# Side-chain swaps in a nanobody against a Maribacter DUF2007 protein

The target was a DUF2007 domain-containing protein from Maribacter.

Target sequence: MDSTYKKVFGGNSIVARRIELLLKDNSIEPILKDESESARLAGFGTPLPDLIQIFVHKDEEIKALALINQLHKK

Starting nanobody, numbered sequentially rather than by an antibody scheme: DVQLVESGGGSVQAGGSLRLSCAASGKNLFIQMMGWFRQAPGKEREGVAAGNFLDGSTYYADSVKGRFTVSLDNAENTVYLQMNSLKPEDTALYYCAATRVYYPDLLNLDNYDYWGQGTQVTVSS

Computed backbone of the complex, before any changes:
Amino acid sequence: MDSTYKKVFGGNSIVARRIELLLKDNSIEPILKDESESARLAGFGTPLPDLIQIFVHKDEEIKALALINQLHKK
Amino acid sequence: DVQLVESGGGSVQAGGSLRLSCAASGKNLFIQMMGWFRQAPGKEREGVAAGNFLDGSTYYADSVKGRFTVSLDNAENTVYLQMNSLKPEDTALYYCAATRVYYPDLLNLDNYDYWGQGTQVTVSS
Repeated sequence: MDSTYKKVFGGNSIVARRIELLLKDNSIEPILKDESESARLAGFGTPLPDLIQIFVHKDEEIKALALINQLHKK
Repeated sequence: DVQLVESGGGSVQAGGSLRLSCAASGKNLFIQMMGWFRQAPGKEREGVAAGNFLDGSTYYADSVKGRFTVSLDNAENTVYLQMNSLKPEDTALYYCAATRVYYPDLLNLDNYDYWGQGTQVTVSS
């Protein structure tokens, strides 16, 4: 991933979907990368754990992190 | 940037307790995970306990389960380590670590971007 995009999350698909919806509701279009699907397509024989990475444009990184931070338990 | 300051270290006899704390300060904190690592003389730095601010989940090294408790204070960007039933083997320099990005392996030191200077814990027999 070039330096224009920044990772803001890496985890299971359930939490990643929740974060995706949160970002979209706030006019941020994230890029999701499924690491288990990438490994399978590259010809690895064993499935990887459910791991989704979420990237946003660098200009939106701070806003995205702030929104994700609002999901934290108190 | 993010600065981490540990406190609470010291000397205690075996069976005793200590409580470590670590506060994050700086711009745009948005800390996702914080944890504790330790390094004993002549050994590699190892994960002790860590927590995730998103859902409050915690994870412990097998050697400290049942004796140590990690807790998080989201409002203060602070992590604590309550260390009970201390053993001489727990003697080490304890480091606080933090990152803005969640990773499933909470005790993997490569996943942490910010580190404190460490606080010494010494447990005498």

All structures and binding effects here were computed, not measured, and may be mistaken.

## L54->Y and Y103->F

The first mutant paired L54->Y in the nanobody's CDR2 with Y103->F in CDR3. L54 had rested against target L71 and H72, while Y103 only grazed target K7 and G10. Predicted binding was about the same, so the starting design remained the current lead. The mutant could not be placed reliably on the target, leaving each swap's effect unclear.

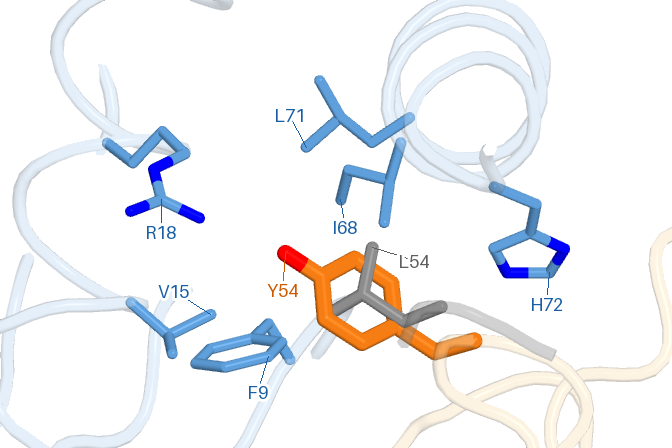
L54->Y near target F9, V15, R18, I68, L71 and H72, with the old side chain gray, the new one orange and target residues blue. Only one of the repeated predictions is pictured each time, with dashes for its possible hydrogen bonds; the text goes by what most predictions agree on, which may be fewer bonds.

## F53->H

F53->H replaced a CDR2 ring that lay against target H72. This mutant was predicted to bind better and became the current lead. H53 packed against target N69 and hydrogen-bonded to its backbone, so the gain probably came from keeping a flat ring while adding a polar group.

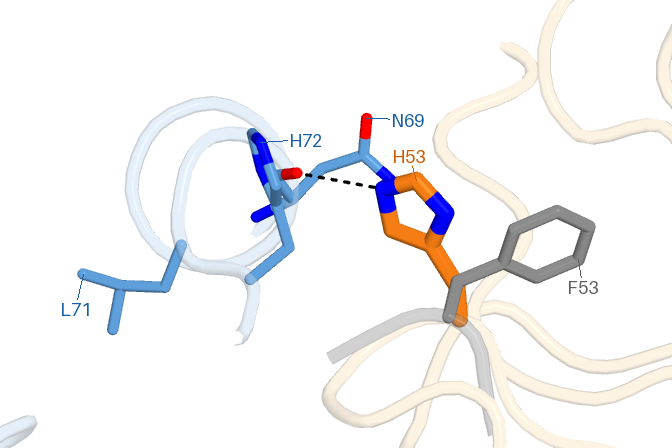
F53->H beside target N69, L71 and H72.

## P104->H

In CDR3, P104->H exchanged a proline that touched target L51. Binding was predicted to be worse, and the swap was dropped. Histidine still touched L51, so the contacts did not explain the loss.

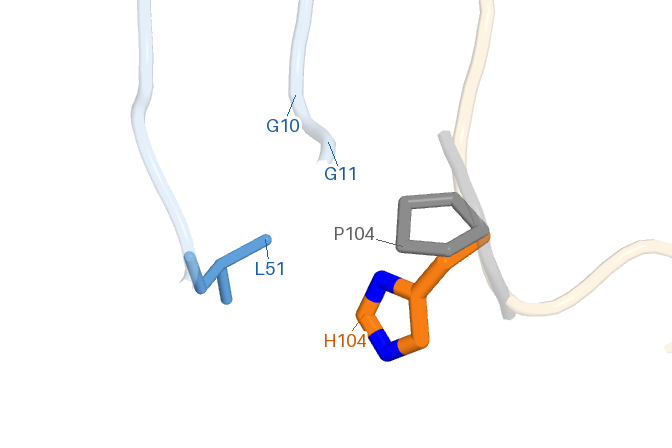
P104->H with target G10, G11 and L51.

## V101->I and Y102->L

V101->I and Y102->L altered the part of CDR3 lying along a target strand. V101 covered target K7, V8 and F9, while Y102 leaned on F9 and shared a backbone hydrogen bond with target G10. The pair was predicted to bind worse and was set aside. No dependable pose emerged; crowding by isoleucine or loss of the aromatic ring could have been responsible.

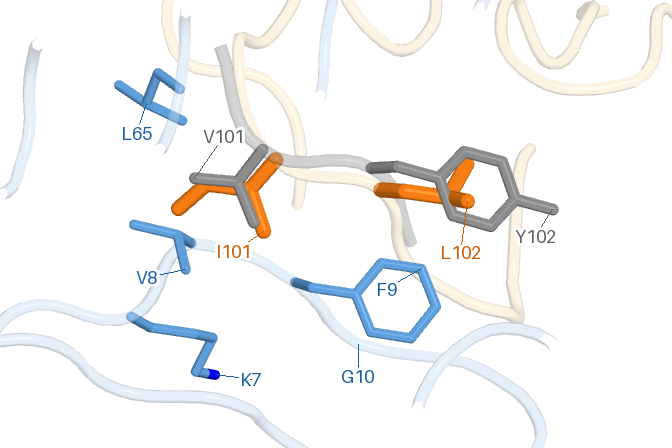
V101->I and Y102->L with target K7, V8, F9, G10 and L65.

## N28->D and Q32->N

Two CDR1 swaps came together: N28->D, where asparagine contacted target I62, and Q32->N, where glutamine brushed target I68 and N69. The prediction was for worse binding, so the current lead stood. The mutant's placement was uncertain. A charge beside hydrophobic I62 may have been costly, though that swap was never tested alone.

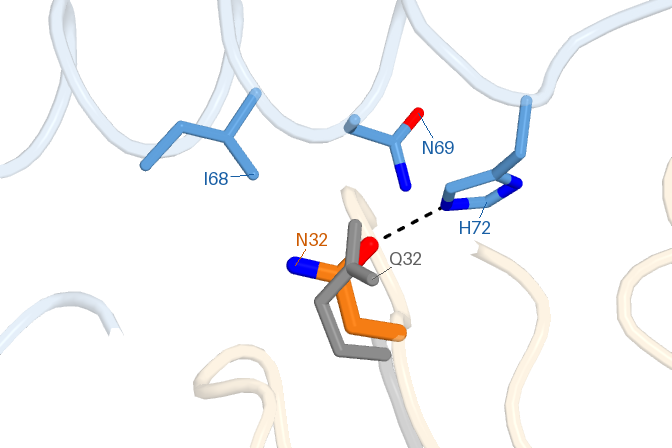
Q32->N near target I68, N69 and H72.

## Y103->D

Y103->D put an acid where the current lead's tyrosine lay against target K7. Predicted to bind better, it was carried forward alongside H53. D103 formed a salt bridge with K7, suggesting that this lysine was better served by an opposite charge than by a ring.

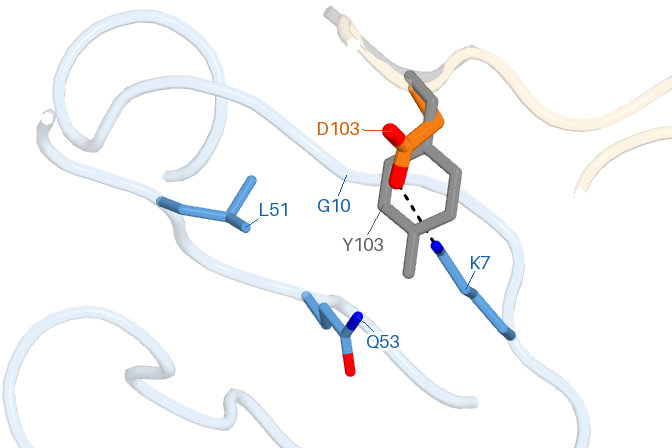
Y103->D among target K7, G10, L51 and Q53.

## P104->G

P104->G removed the proline ring that met target L51. The mutant was predicted to bind far worse and was discarded. It had no well-defined pose, perhaps because glycine left CDR3 too flexible to stay aligned with the target strand.

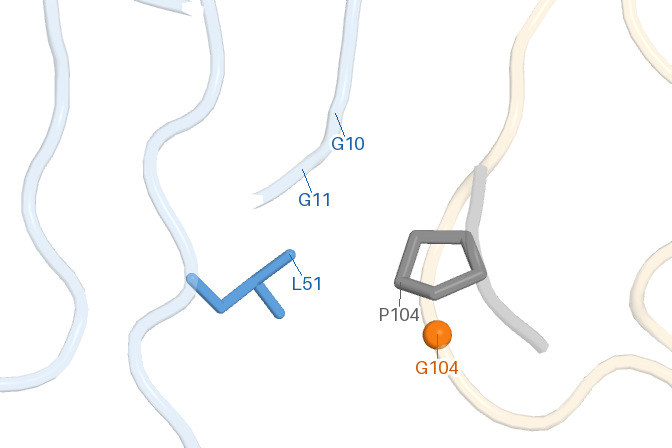
P104->G beside target G10, G11 and L51.

## I31->K

I31->K changed a CDR1 residue with only a glancing contact to target N69. Predicted binding became much worse, and isoleucine stayed. The complex could not be modelled with confidence. So slight a contact hardly explained the loss; I31 may instead have supported the loop's own fold.

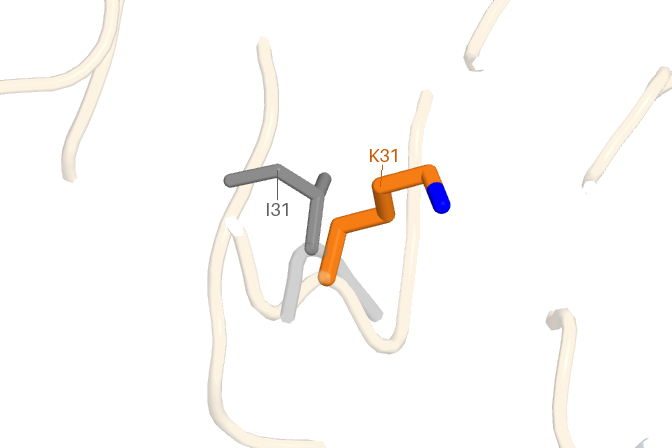
I31->K, with no target residue close enough to draw.

## V101->L and Y102->P

V101->L and Y102->P replaced the valine spanning target K7, V8 and F9 and the tyrosine engaging target F9 and G10. Far worse binding was predicted, and neither was kept. No reliable pose was found. Proline lacks both an aromatic ring and a backbone NH, so it plausibly disrupted the pairing with the strand, although leucine may have contributed.

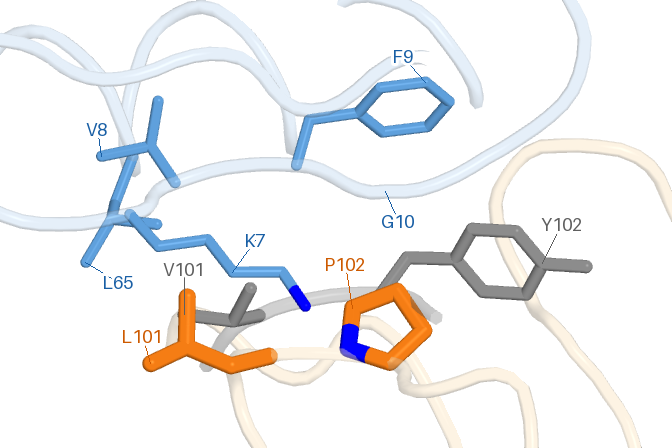
V101->L and Y102->P with target K7, V8, F9, G10 and L65.

## F30->P and Y102->K

F30->P took away the CDR1 ring seated on target helix residues L65, A66 and N69, and Y102->K took away the ring on target F9. This mutant was predicted to bind much worse and was not retained. Its binding geometry was unresolved. Losing packing on both helix and strand was a likely cause, but the two effects could not be separated.

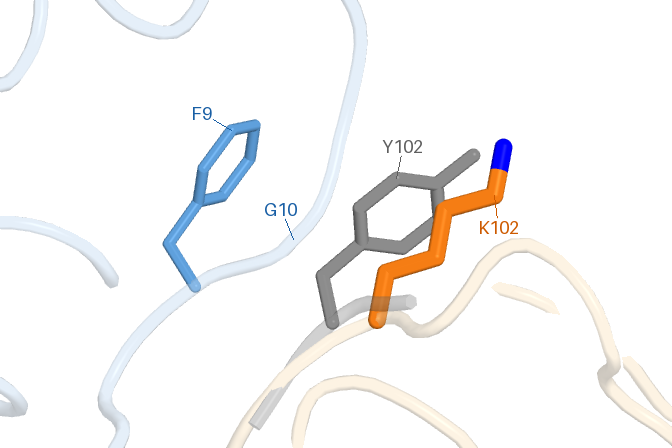
Y102->K near target F9 and G10, with the mutant laid onto the earlier design's pose.

## F30->L

F30->L put a smaller hydrophobic residue where phenylalanine met target L65, A66 and N69. The result was better predicted binding, and L30 joined the current lead. Leucine kept those contacts, while nanobody P104 picked up target G11. It may have fitted the helix more comfortably and let CDR3 settle closer.

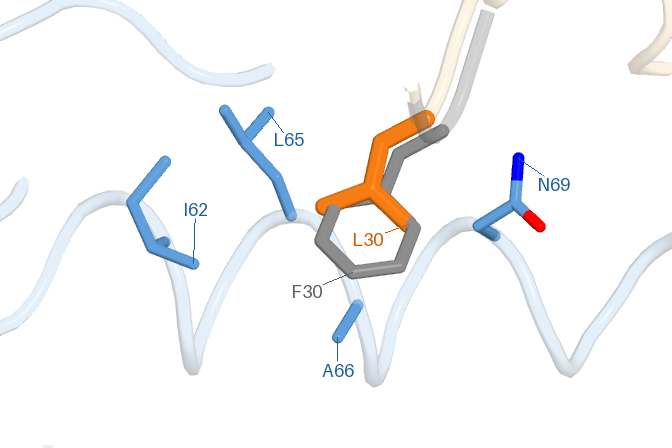
F30->L against target I62, L65, A66 and N69.

## Q32->N and P104->A

Q32->N returned, now with P104->A. Q32 had skimmed target I68 and N69, and P104 sat against target G10, G11 and L51. Together the swaps were predicted to bind better, and both were kept.

N32 made no persistent target contact. A104 formed a backbone-to-backbone hydrogen bond with G10, and nanobody D103 gained packing there too. Freeing a backbone NH by replacing proline plausibly helped, though the histidine and glycine mutants suggested that this alone was insufficient, and a contribution from N32 could not be excluded.

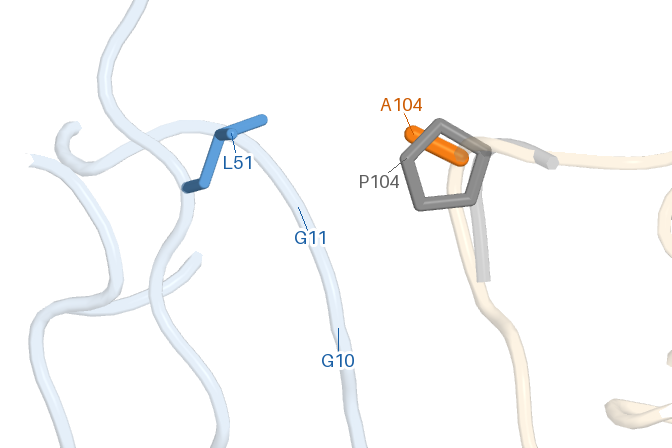
P104->A with target G10, G11 and L51.

## L54->I

L54->I moved the branch point of a side chain that now lightly touched target F9, V15, I68, L71 and H72. The mutant was predicted to bind far worse, so leucine remained. Yet hydrogen bonds appeared, from the I54 backbone to H72, and from nanobody N32 and the I31 backbone to target N69. These gains did not account for the outcome; branching nearer the backbone may have strained CDR2.

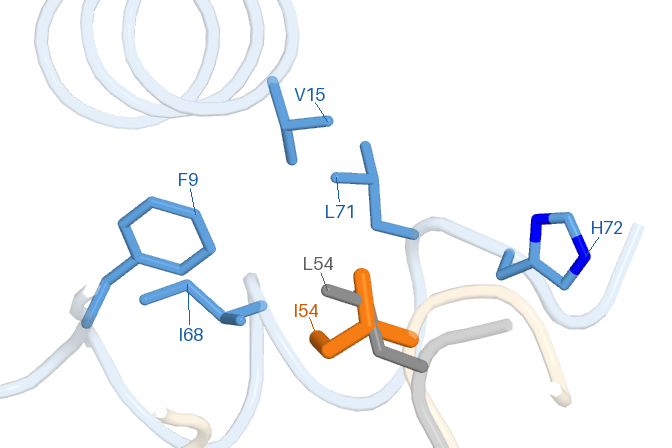
L54->I among target F9, V15, I68, L71 and H72.

## Y102->R

Y102->R changed only the tyrosine that lay on target F9 and paired with the backbone of target G10. With much worse binding predicted, it was rejected. There was no trustworthy pose to inspect, but the result pointed to a need for the ring against F9, consistent with the earlier double mutants that removed it.

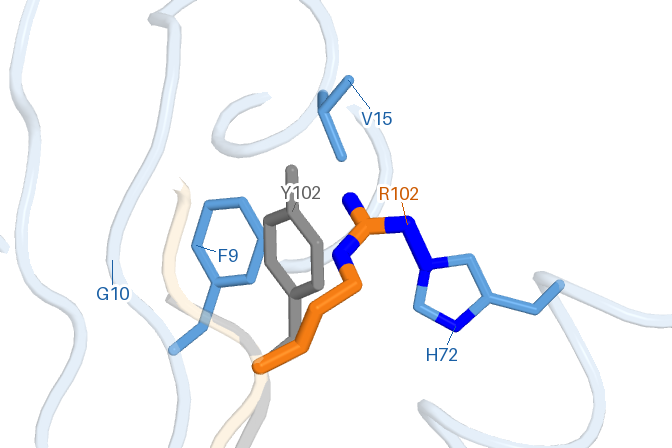
Y102->R near target F9, G10, V15 and H72.

## A104->Y

A104->Y added a large ring where alanine was hydrogen-bonded to target G10 through its backbone. Predicted binding was essentially unchanged, and the current lead kept alanine. Y104 preserved the bond and reached target L51, but nanobody D103 lost its packing on G10, so gain and loss may have cancelled.

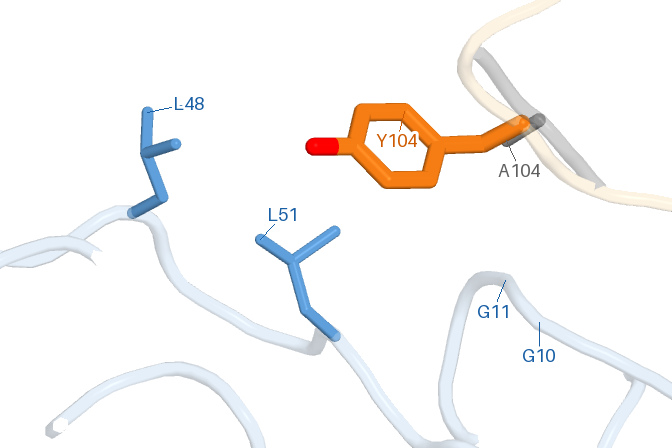
A104->Y with target G10, G11, L48 and L51.

## I31->L and L54->R

I31->L and L54->R changed two residues in loose contact with the target, I31 with N69 and L54 with F9, V15, I68, L71 and H72. The pair was predicted to bind far worse and was dropped. No convincing pose emerged. Arginine's charge may have suited that largely hydrophobic patch poorly, or either swap may have disturbed loop shape, as suspected earlier at both positions.

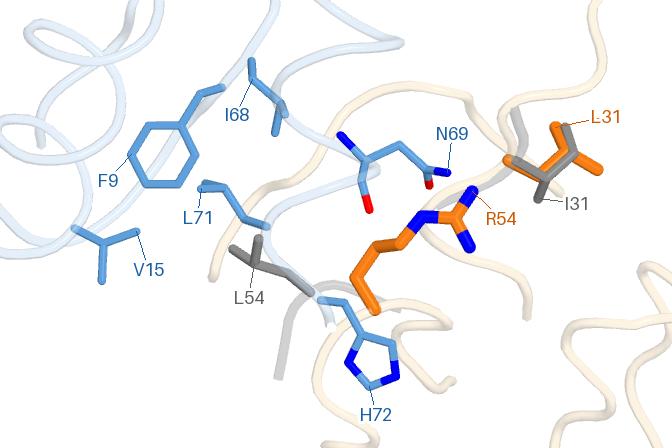
L54->R and I31->L near target F9, V15, I68, N69, L71 and H72, with the mutant laid onto the earlier design's pose.

## The final design and what the target wanted

The best design carried F30->L, Q32->N, F53->H, Y103->D and P104->A. It was predicted to bind far better than the starting nanobody, with a confidently modelled interface.

Final sequence: DVQLVESGGGSVQAGGSLRLSCAASGKNLLINMMGWFRQAPGKEREGVAAGNHLDGSTYYADSVKGRFTVSLDNAENTVYLQMNSLKPEDTALYYCAATRVYDADLLNLDNYDYWGQGTQVTVSS

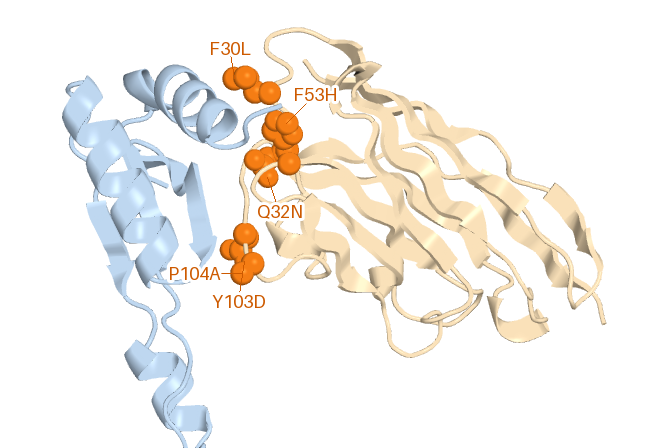
The final complex, with the target pale blue, the nanobody pale orange and side chains that differ from the start as orange spheres.

Along the target strand, the predictions favored a CDR3 with valine at 101 against K7 and V8, tyrosine at 102 against F9, and an acid at 103 paired with K7. The backbones of nanobody residues 102 and 104 hydrogen-bonded to target G10, with alanine or tyrosine serving about equally at 104.

Along the target helix, they favored leucine over phenylalanine at nanobody position 30, against A66 and N69, and histidine at 53, which ended up against target H72 just past the helix. Nanobody R100 rested on target L65 but was never varied.

The predictions argued against replacing Y102, putting glycine or histidine at 104, or introducing lysine at 31 or isoleucine at 54. I31 and L54 looked best left alone, despite how little of the target they touched.